Mutational analysis of a nanobody against a DUF1488 family protein

The target was a bacterial protein of the DUF1488 family, possibly a single domain of it.

Target sequence: MSVITIDRLSDTRFEVTVHSQSTTTHLVNVQPDYAEKLTCGKISTEDLVQRSFEFLLARESNTSILRSFDLGVIGRYFPEYEQHIGR

Starting nanobody: QWQLVESGGGLVQAGGSLRLSCTASGFTFQNFSMGWYRQTAGNEREWVAFISSGGDPFYADSVEGRFTISRDNAKNTVYLQMNSLKPEDTAVYYCAARDVSRDTRRVTPYWGQGTPVTVSS

Backbone model:
């Protein structure tokens, strides 16, 4: 069972810690316009990041998630990402 | 009660170096992500760097390549080595501690009192 901890560092930067069989830490950049596009204002950016890590962890181990990345990069690796998160 | 005590600030010429230290008083230092922020008068605190509980460092773009964050869990201490200092680095530097074993969206970070750094041209 994975535990995801999200800490806002700034308006666009988030520290994400994933506790699974091992613990990994990630620096995630989220552009505000991108967050608004995906959430339509219905959930917080922190909740978007959490849902995004749940999406990734369903498809790969936390040790395979990039150490640092822009949230918008996920759709390049998983084309279904934006439709999945919008639900 | 938590205490975070910063030291090592001072006056230095541009191009110089300083090493900041932050010593934590408490029992569970190794479960915390440790960070440095800085603040100039009239502005919000700006994130500078953090080091995960597992020792992985991360940096803001403005300091990457010049600053190095490290931790010594045996001494309950986090360090910020600041090289190639610029006048724009002049600020009060604050140590911060975040409990990463829990959802911290609802937990205020612990803050130090700050150590001033002045970089003259």
């Amino acid at each position: 069972m994975s535990v995801i901890t999200i800490d806002r560092l700034s308006d666009t930067r988030f520290e994400v810690t994933v506790h699974s069989q091992s613990t990994t830490t990630h620096l995630v950049n989220v552009q505000p316009d991108y967050a608004e596009k995906l959430t339509c204002g219905k959930i917080s950016t922190e909740d978007l990041v959490q849902r995004s890590f749940e999406f990734l962890l369903a498809r790969e181990s936390n040790t395979s998630i990039l150490r640092s990345f822009d949230l918008g990069v996920i759709g390049r690796y998983f084309p279904e990402y934006e439709q999945h998160i919008g639900r | 009660q938590w205490q975070l005590v910063e030291s090592g600030g001072g006056l230095v010429q541009a191009g110089g170096s300083l090493r900041l230290s932050c010593t934590a008083s408490g029992f569970t230092f190794q479960n915390f992500s440790m960070g440095w922020y800085r603040q100039t008068a009239g502005n919000e605190r700006e994130w500078v760097a953090f080091i995960s509980s597992g020792g992985d460092p991360f940096y803001a773009d403005s300091v990457e390549g010049r600053f190095t964050i490290s931790r010594d869990n045996a001494k309950n201490t986090v360090y910020l080595q600041m090289n190639s200092l610029k006048p724009e680095d002049t600020a009060v530097y604050y140590c911060a501690a975040r409990d990463v074993s829990r959802d911290t969206r609802r937990v205020t970070p612990y803050w130090g009192q700050g150590t001033p750094v002045t970089v003259s041209s």

The site lay mainly on the target's β-strands, where the hydrophobic L9 and L27 sat among threonines, the acidic D7 and E15, and the basic R13. A loop contributed R67. The nanobody used its framework and all three binding loops, CDR1 to CDR3.

All structures and binding effects described here were computed, and none was tested by experiment. Each mutant was made from, and compared with, the best design so far, called the parent. Mutated positions always belong to the nanobody.

1. The first mutant changed F to S at position 58 in CDR2 and R to D at position 98 in CDR3. F58 had rested against target T25, H26, L27 and R67, and R98 against target D7. Predicted binding was much weaker, and no reliable pose emerged. Lost aromatic packing and repulsion from target D7 were both plausible causes.

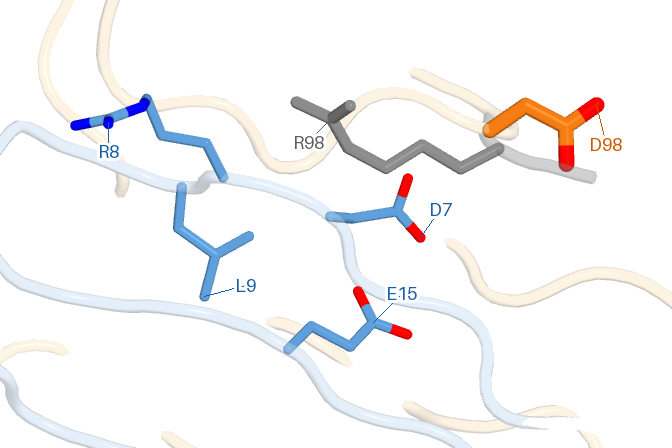
R to D at position 98, with the old side chain gray, the new one orange, and target D7, R8, L9 and E15 blue. The close-ups each come from a single predicted structure, whose polar contacts are dashed; the discussion ignores those that don't recur across predictions.

2. Within CDR3, R to H at position 98 was paired with R to T at position 102. R98 had touched target D7, while the backbone of R102 hydrogen-bonded to target T5. The calculation strongly disfavored the pair and left the complex uncertain. Removing positive charge near an aspartate may have been costly.

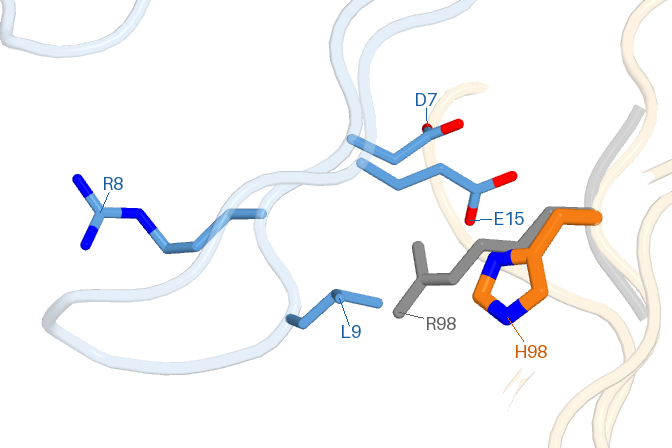
R to H at position 98, beside target D7, R8, L9 and E15.

3. This mutant carried G to N at position 54 in CDR2 and V to S at position 107 in CDR3. Neither original residue had contacted the target consistently. It came out far ahead in the prediction and became the parent. N54 hydrogen-bonded to the backbone of target T23, S107 bonded to target D7 through backbone and side chain, and nanobody T104 gained a backbone-to-backbone bond with target I6. The new polar groups probably satisfied available partners, although their separate contributions were unknown.

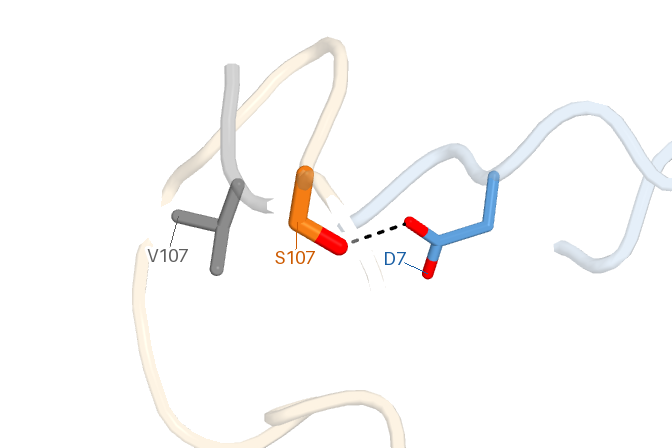
V to S at position 107, beside target D7.

4. In CDR2, F to K at position 50 accompanied F to E at position 58. F50 had covered target L9, E15 and T25, and F58 had covered target T25, L27 and R67. Predicted affinity was far lower, with no dependable binding geometry. Charged side chains were probably poor substitutes for rings lying against leucines.

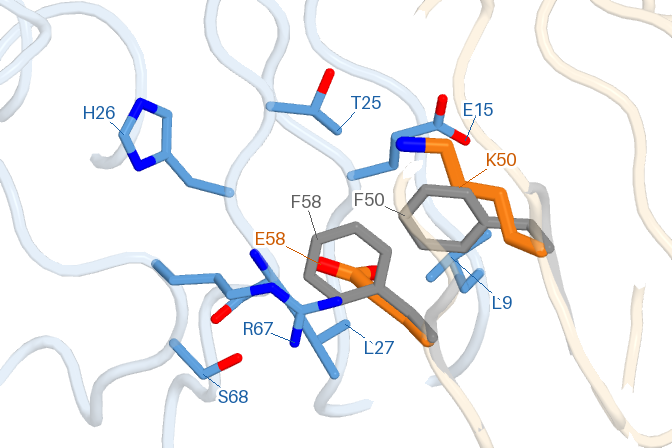
F to K at position 50 and F to E at position 58, near target L9, E15, T25, L27 and R67.

5. F to H at position 50 was combined with V to L at position 100 in CDR3. F50 had contacted target L9, E15 and T25; V100 had leaned on target T17 and made a backbone hydrogen bond to target H19. The predicted effect was strongly negative, and the new contacts could not be assigned. Histidine may have been too polar, or leucine too long.

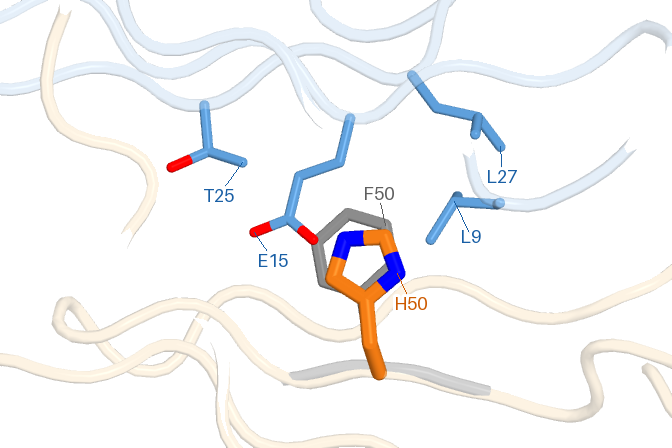
F to H at position 50, facing target L9, E15, T25 and L27.

6. The next mutations were F to K at position 50 and D to I at position 103 in CDR3. F50 had lain against target L9, E15 and T25, and D103 against target V3. The mutant fell far behind in the prediction and lacked a convincing pose. Any attraction between lysine and target E15 apparently did not offset the other consequences of the pair.

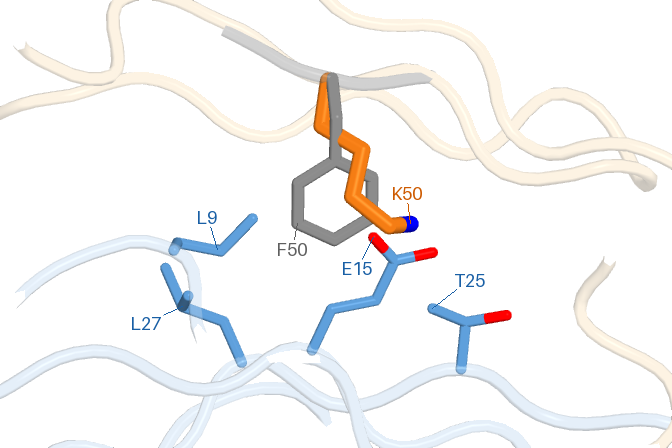
F to K at position 50, with target L9, E15, T25 and L27.

7. CDR3 received V to F at position 100 and D to M at position 103. The valine had engaged target T17 and H19, and the aspartate target V3. Predicted binding weakened greatly, leaving the nanobody's placement unresolved. A bulky ring may have disturbed the backbone bond to target H19, though the methionine could also have contributed.

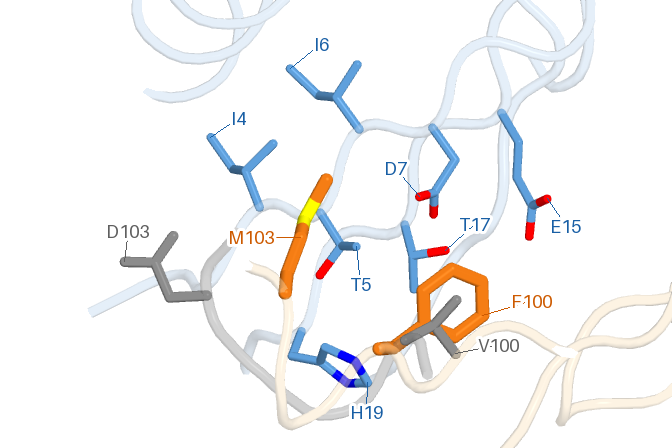
V to F at position 100 and D to M at position 103, near target T5, D7, T17 and H19.

8. Q to S at position 30 in CDR1 was joined by R to T at position 105 in CDR3. Q30 had no persistent contact, whereas R105 formed a salt bridge with target D47 and touched target Q50. This mutant was heavily disfavored by the calculation, which gave no trustworthy complex. Loss of the salt bridge was a reasonable suspect, since threonine is short and neutral.

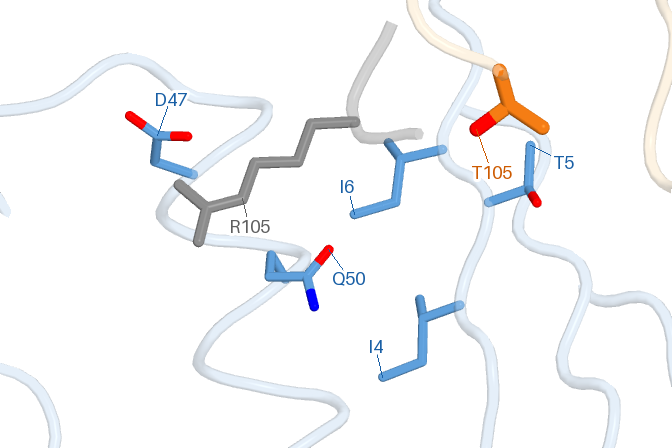
R to T at position 105, near target I6, D47 and Q50.

9. In CDR2, F to Y at position 50 came with P to F at position 57. F50 had met target L9, E15 and T25, and the backbone of P57 had hydrogen-bonded to target R67. Predicted affinity dropped sharply, and the pose was uncertain. The added hydroxyl may have lacked room, or the loop may have needed proline's rigidity.

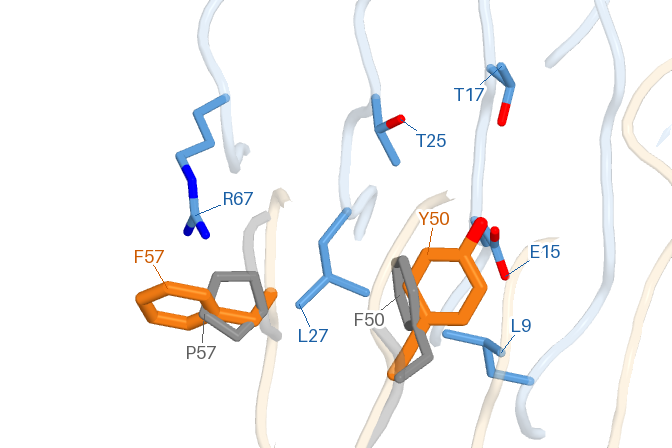
F to Y at position 50 and P to F at position 57, with target L9, E15, T25 and R67.

10. Another CDR2 mutant changed S to L at position 52 and P to Y at position 57. S52 had sat against target T25, while P57 made its backbone bond to target R67. The predicted effect was large and negative. No secure model was obtained, but either larger side chain could have crowded the interface.

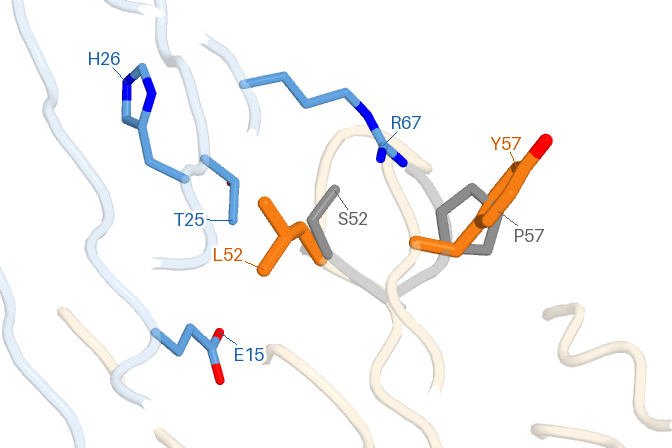
S to L at position 52 and P to Y at position 57, near target E15, T25, H26 and R67.

11. S to Y at position 33 in CDR1 was paired with D to R at position 56 in CDR2. S33 had hydrogen-bonded to target E15, and D56 had only grazed target R67. Predicted binding was far weaker, without a well-defined pose. Tyrosine perhaps could not fit where serine had, and the new arginine may have repelled target R67.

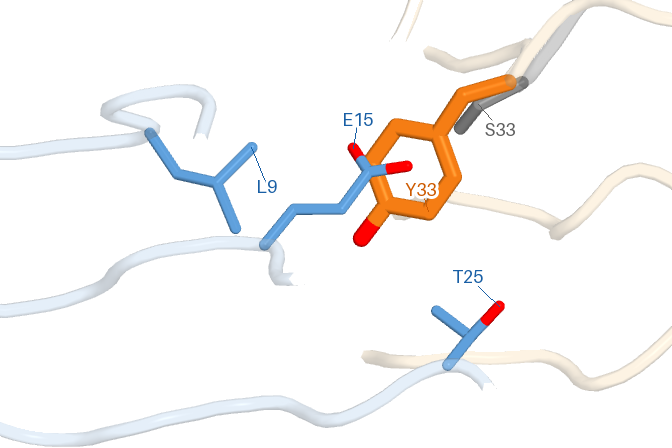
S to Y at position 33, beside target L9, E15 and T25.

12. S to R at position 33 and P to T at position 57 replaced residues that had hydrogen-bonded to target E15 and R67, respectively. The pair came out far behind in the prediction, and its contacts were unreliable. Although arginine complements glutamate in charge, it may have been too large here; losing proline could also have loosened CDR2.

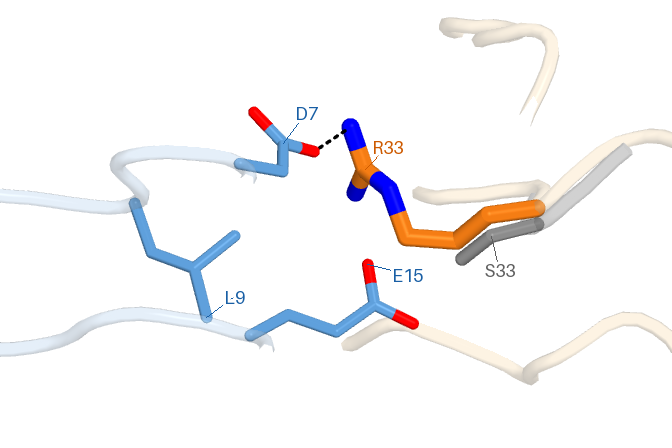
S to R at position 33, beside target D7, L9 and E15.

13. Adjacent CDR3 residues were changed, T to S at position 104 and R to T at position 105. T104 had touched target T5 and bonded to the backbone of target I6, while R105 engaged target D47 and Q50. Computed affinity was much lower, and no credible arrangement was found. As in mutant 8, the missing salt bridge offered a possible explanation.

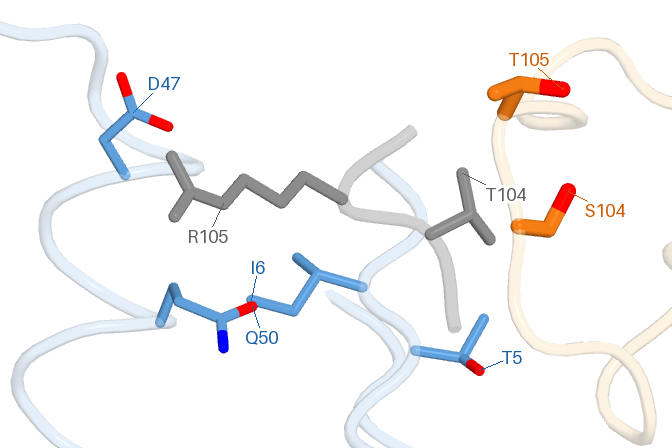
T to S at position 104 and R to T at position 105, with target T5, I6, D47 and Q50.

14. Also in CDR3, V to T at position 100 was combined with S to Y at position 101. V100 had contacted target T17 and H19, while S101 only brushed that histidine. Predicted binding was stronger, and this mutant became the parent. T100 kept valine's contacts and added hydrogen bonds to target H19 through its side chain and target T5 through its backbone. Y101 lay against target H19. Nanobody T104 shifted its packing from target T5 to D7, gaining a backbone bond there, while R102 lost its bond to target T5 and D103 left target V3. Fuller engagement of the histidine probably outweighed these losses.

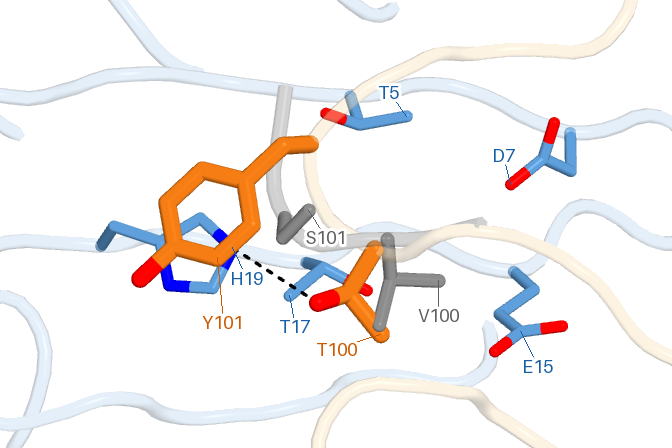
V to T at position 100 and S to Y at position 101, near target T5, T17 and H19.

15. R to V at position 98 was tested with Y to S at position 101. In the new parent, R98 both touched target D7 and formed a salt bridge with it, and Y101 covered target H19. The calculation disfavored the mutant by a wide margin and could not place it reliably. Giving up both the charge and the ring was the likely reason.

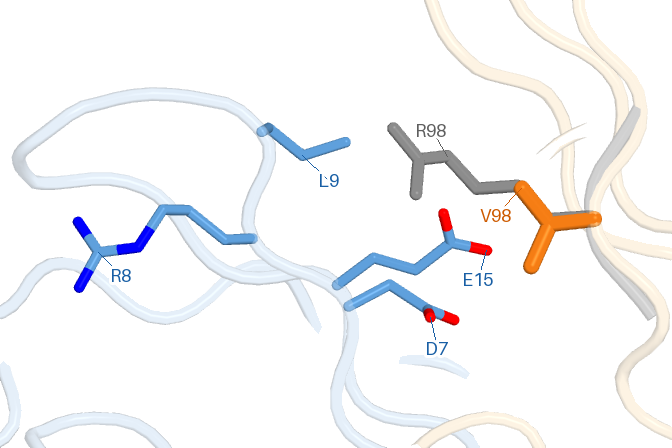
R to V at position 98, with target D7, R8, L9 and E15.

16. S to I at position 52 accompanied R to Y at position 105. S52 had touched target T25; R105 had packed against target E46, with a salt bridge to target D47 and a hydrogen bond to target Q50. Predicted affinity fell steeply, and the interface was undetermined. Crowding by isoleucine or loss of arginine's charge could have accounted for this.

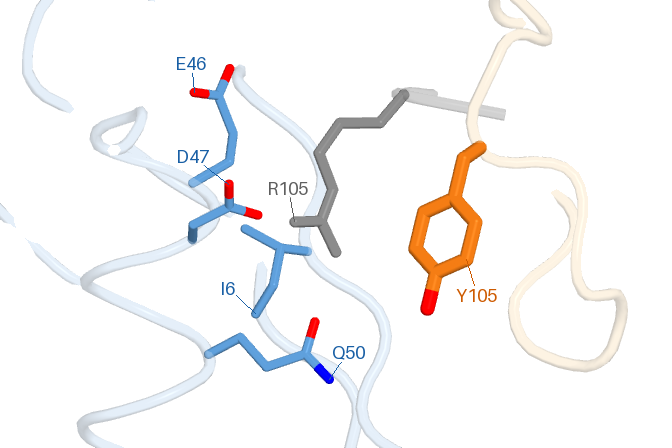
R to Y at position 105, near target I6, E46, D47 and Q50.

17. R to K at position 98 was combined with R to Y at position 105. These arginines had formed salt bridges with target D7 and D47, respectively. The predicted effect was strongly negative, with no firm pose. Lysine preserved the charge at position 98, so either arginine's shape mattered there or the tyrosine was responsible.

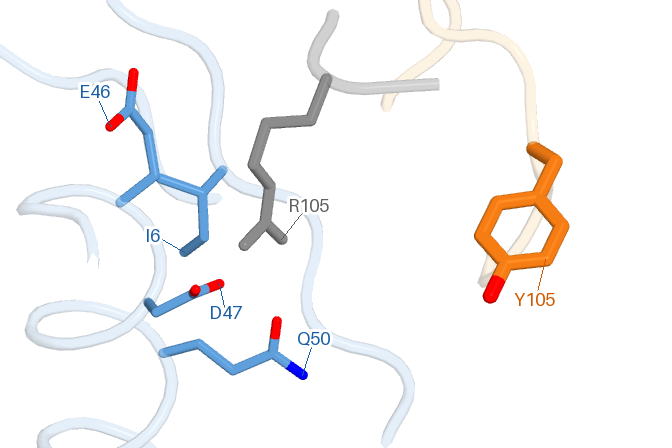
R to Y at position 105, shown with target I6, E46, D47 and Q50.

18. T to V at position 100 restored the starting residue, alongside D to R at position 103. T100 had hydrogen-bonded to target T5 and H19 and touched T17; D103 had rested on target T5 and I6. The mutant was favored by the calculation and was kept. V100 retained only the packing against target T17 and the backbone bond to H19, and R103 made no lasting contact. Nanobody T104 lost its contacts with target D7, as did R105 with target E46. However, R102 now packed against target T5, hydrogen-bonded to the backbone of target I6 and formed a salt bridge with target D7. The benefit was probably indirect: removing the neighboring aspartate may have freed R102 to reach the target.

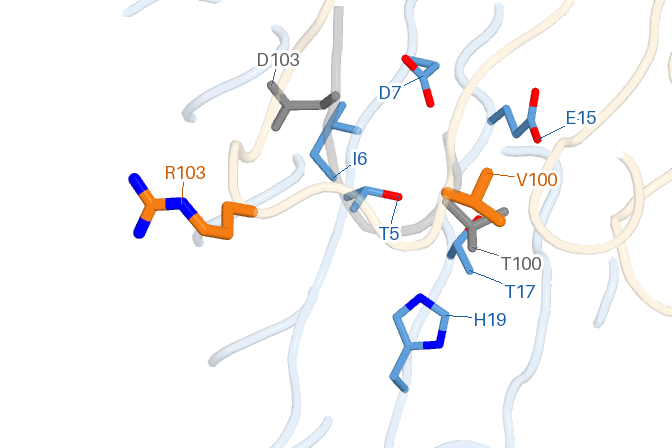
T to V at position 100 and D to R at position 103, with target T5, I6, D7, T17 and H19.

Mutant 18 was the best design overall, with a confidently modeled interface and much stronger predicted binding than the start. It carried G to N at position 54, S to Y at position 101, D to R at position 103 and V to S at position 107.

Final nanobody: QWQLVESGGGLVQAGGSLRLSCTASGFTFQNFSMGWYRQTAGNEREWVAFISSNGDPFYADSVEGRFTISRDNAKNTVYLQMNSLKPEDTAVYYCAARDVYRRTRRSTPYWGQGTPVTVSS

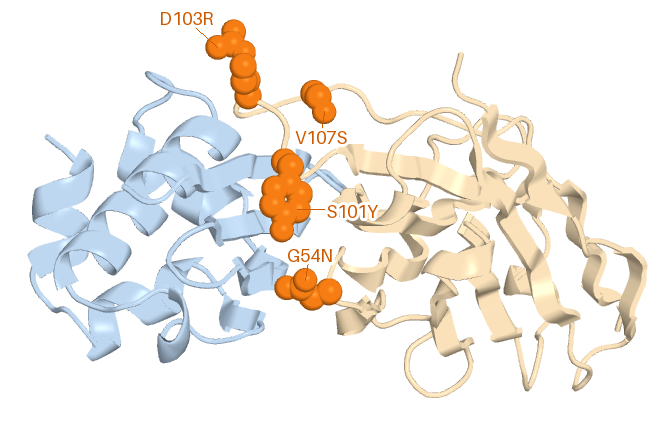
The final complex, with the target pale blue, the nanobody pale orange and side chains that differ from the start as orange spheres.

Against this target, the predictions favored an aromatic core bordered by polar contacts. Nanobody W47, F50 and F58 covered the patch formed by target L9, T25 and L27. Around it, the favored designs kept small serines at positions 33 and 52, facing target E15 and T25, along with P57 for its backbone bond to target R67 and D61 in a salt bridge with target R13. The polar pair N54 and S107 added hydrogen bonds to target T23 and D7.

In CDR3, the predictions favored arginines at positions 98 and 102 around target D7, a compact valine or threonine at position 100 against target T17, and tyrosine at position 101 against target H19. They disfavored mutants that made the core rings polar or charged, enlarged S33, S52 or V100, or replaced P57, R98 or R105, although R105 was not among the final design's main contacts. Because the mutations came in pairs, these preferences remained inferences for any single position.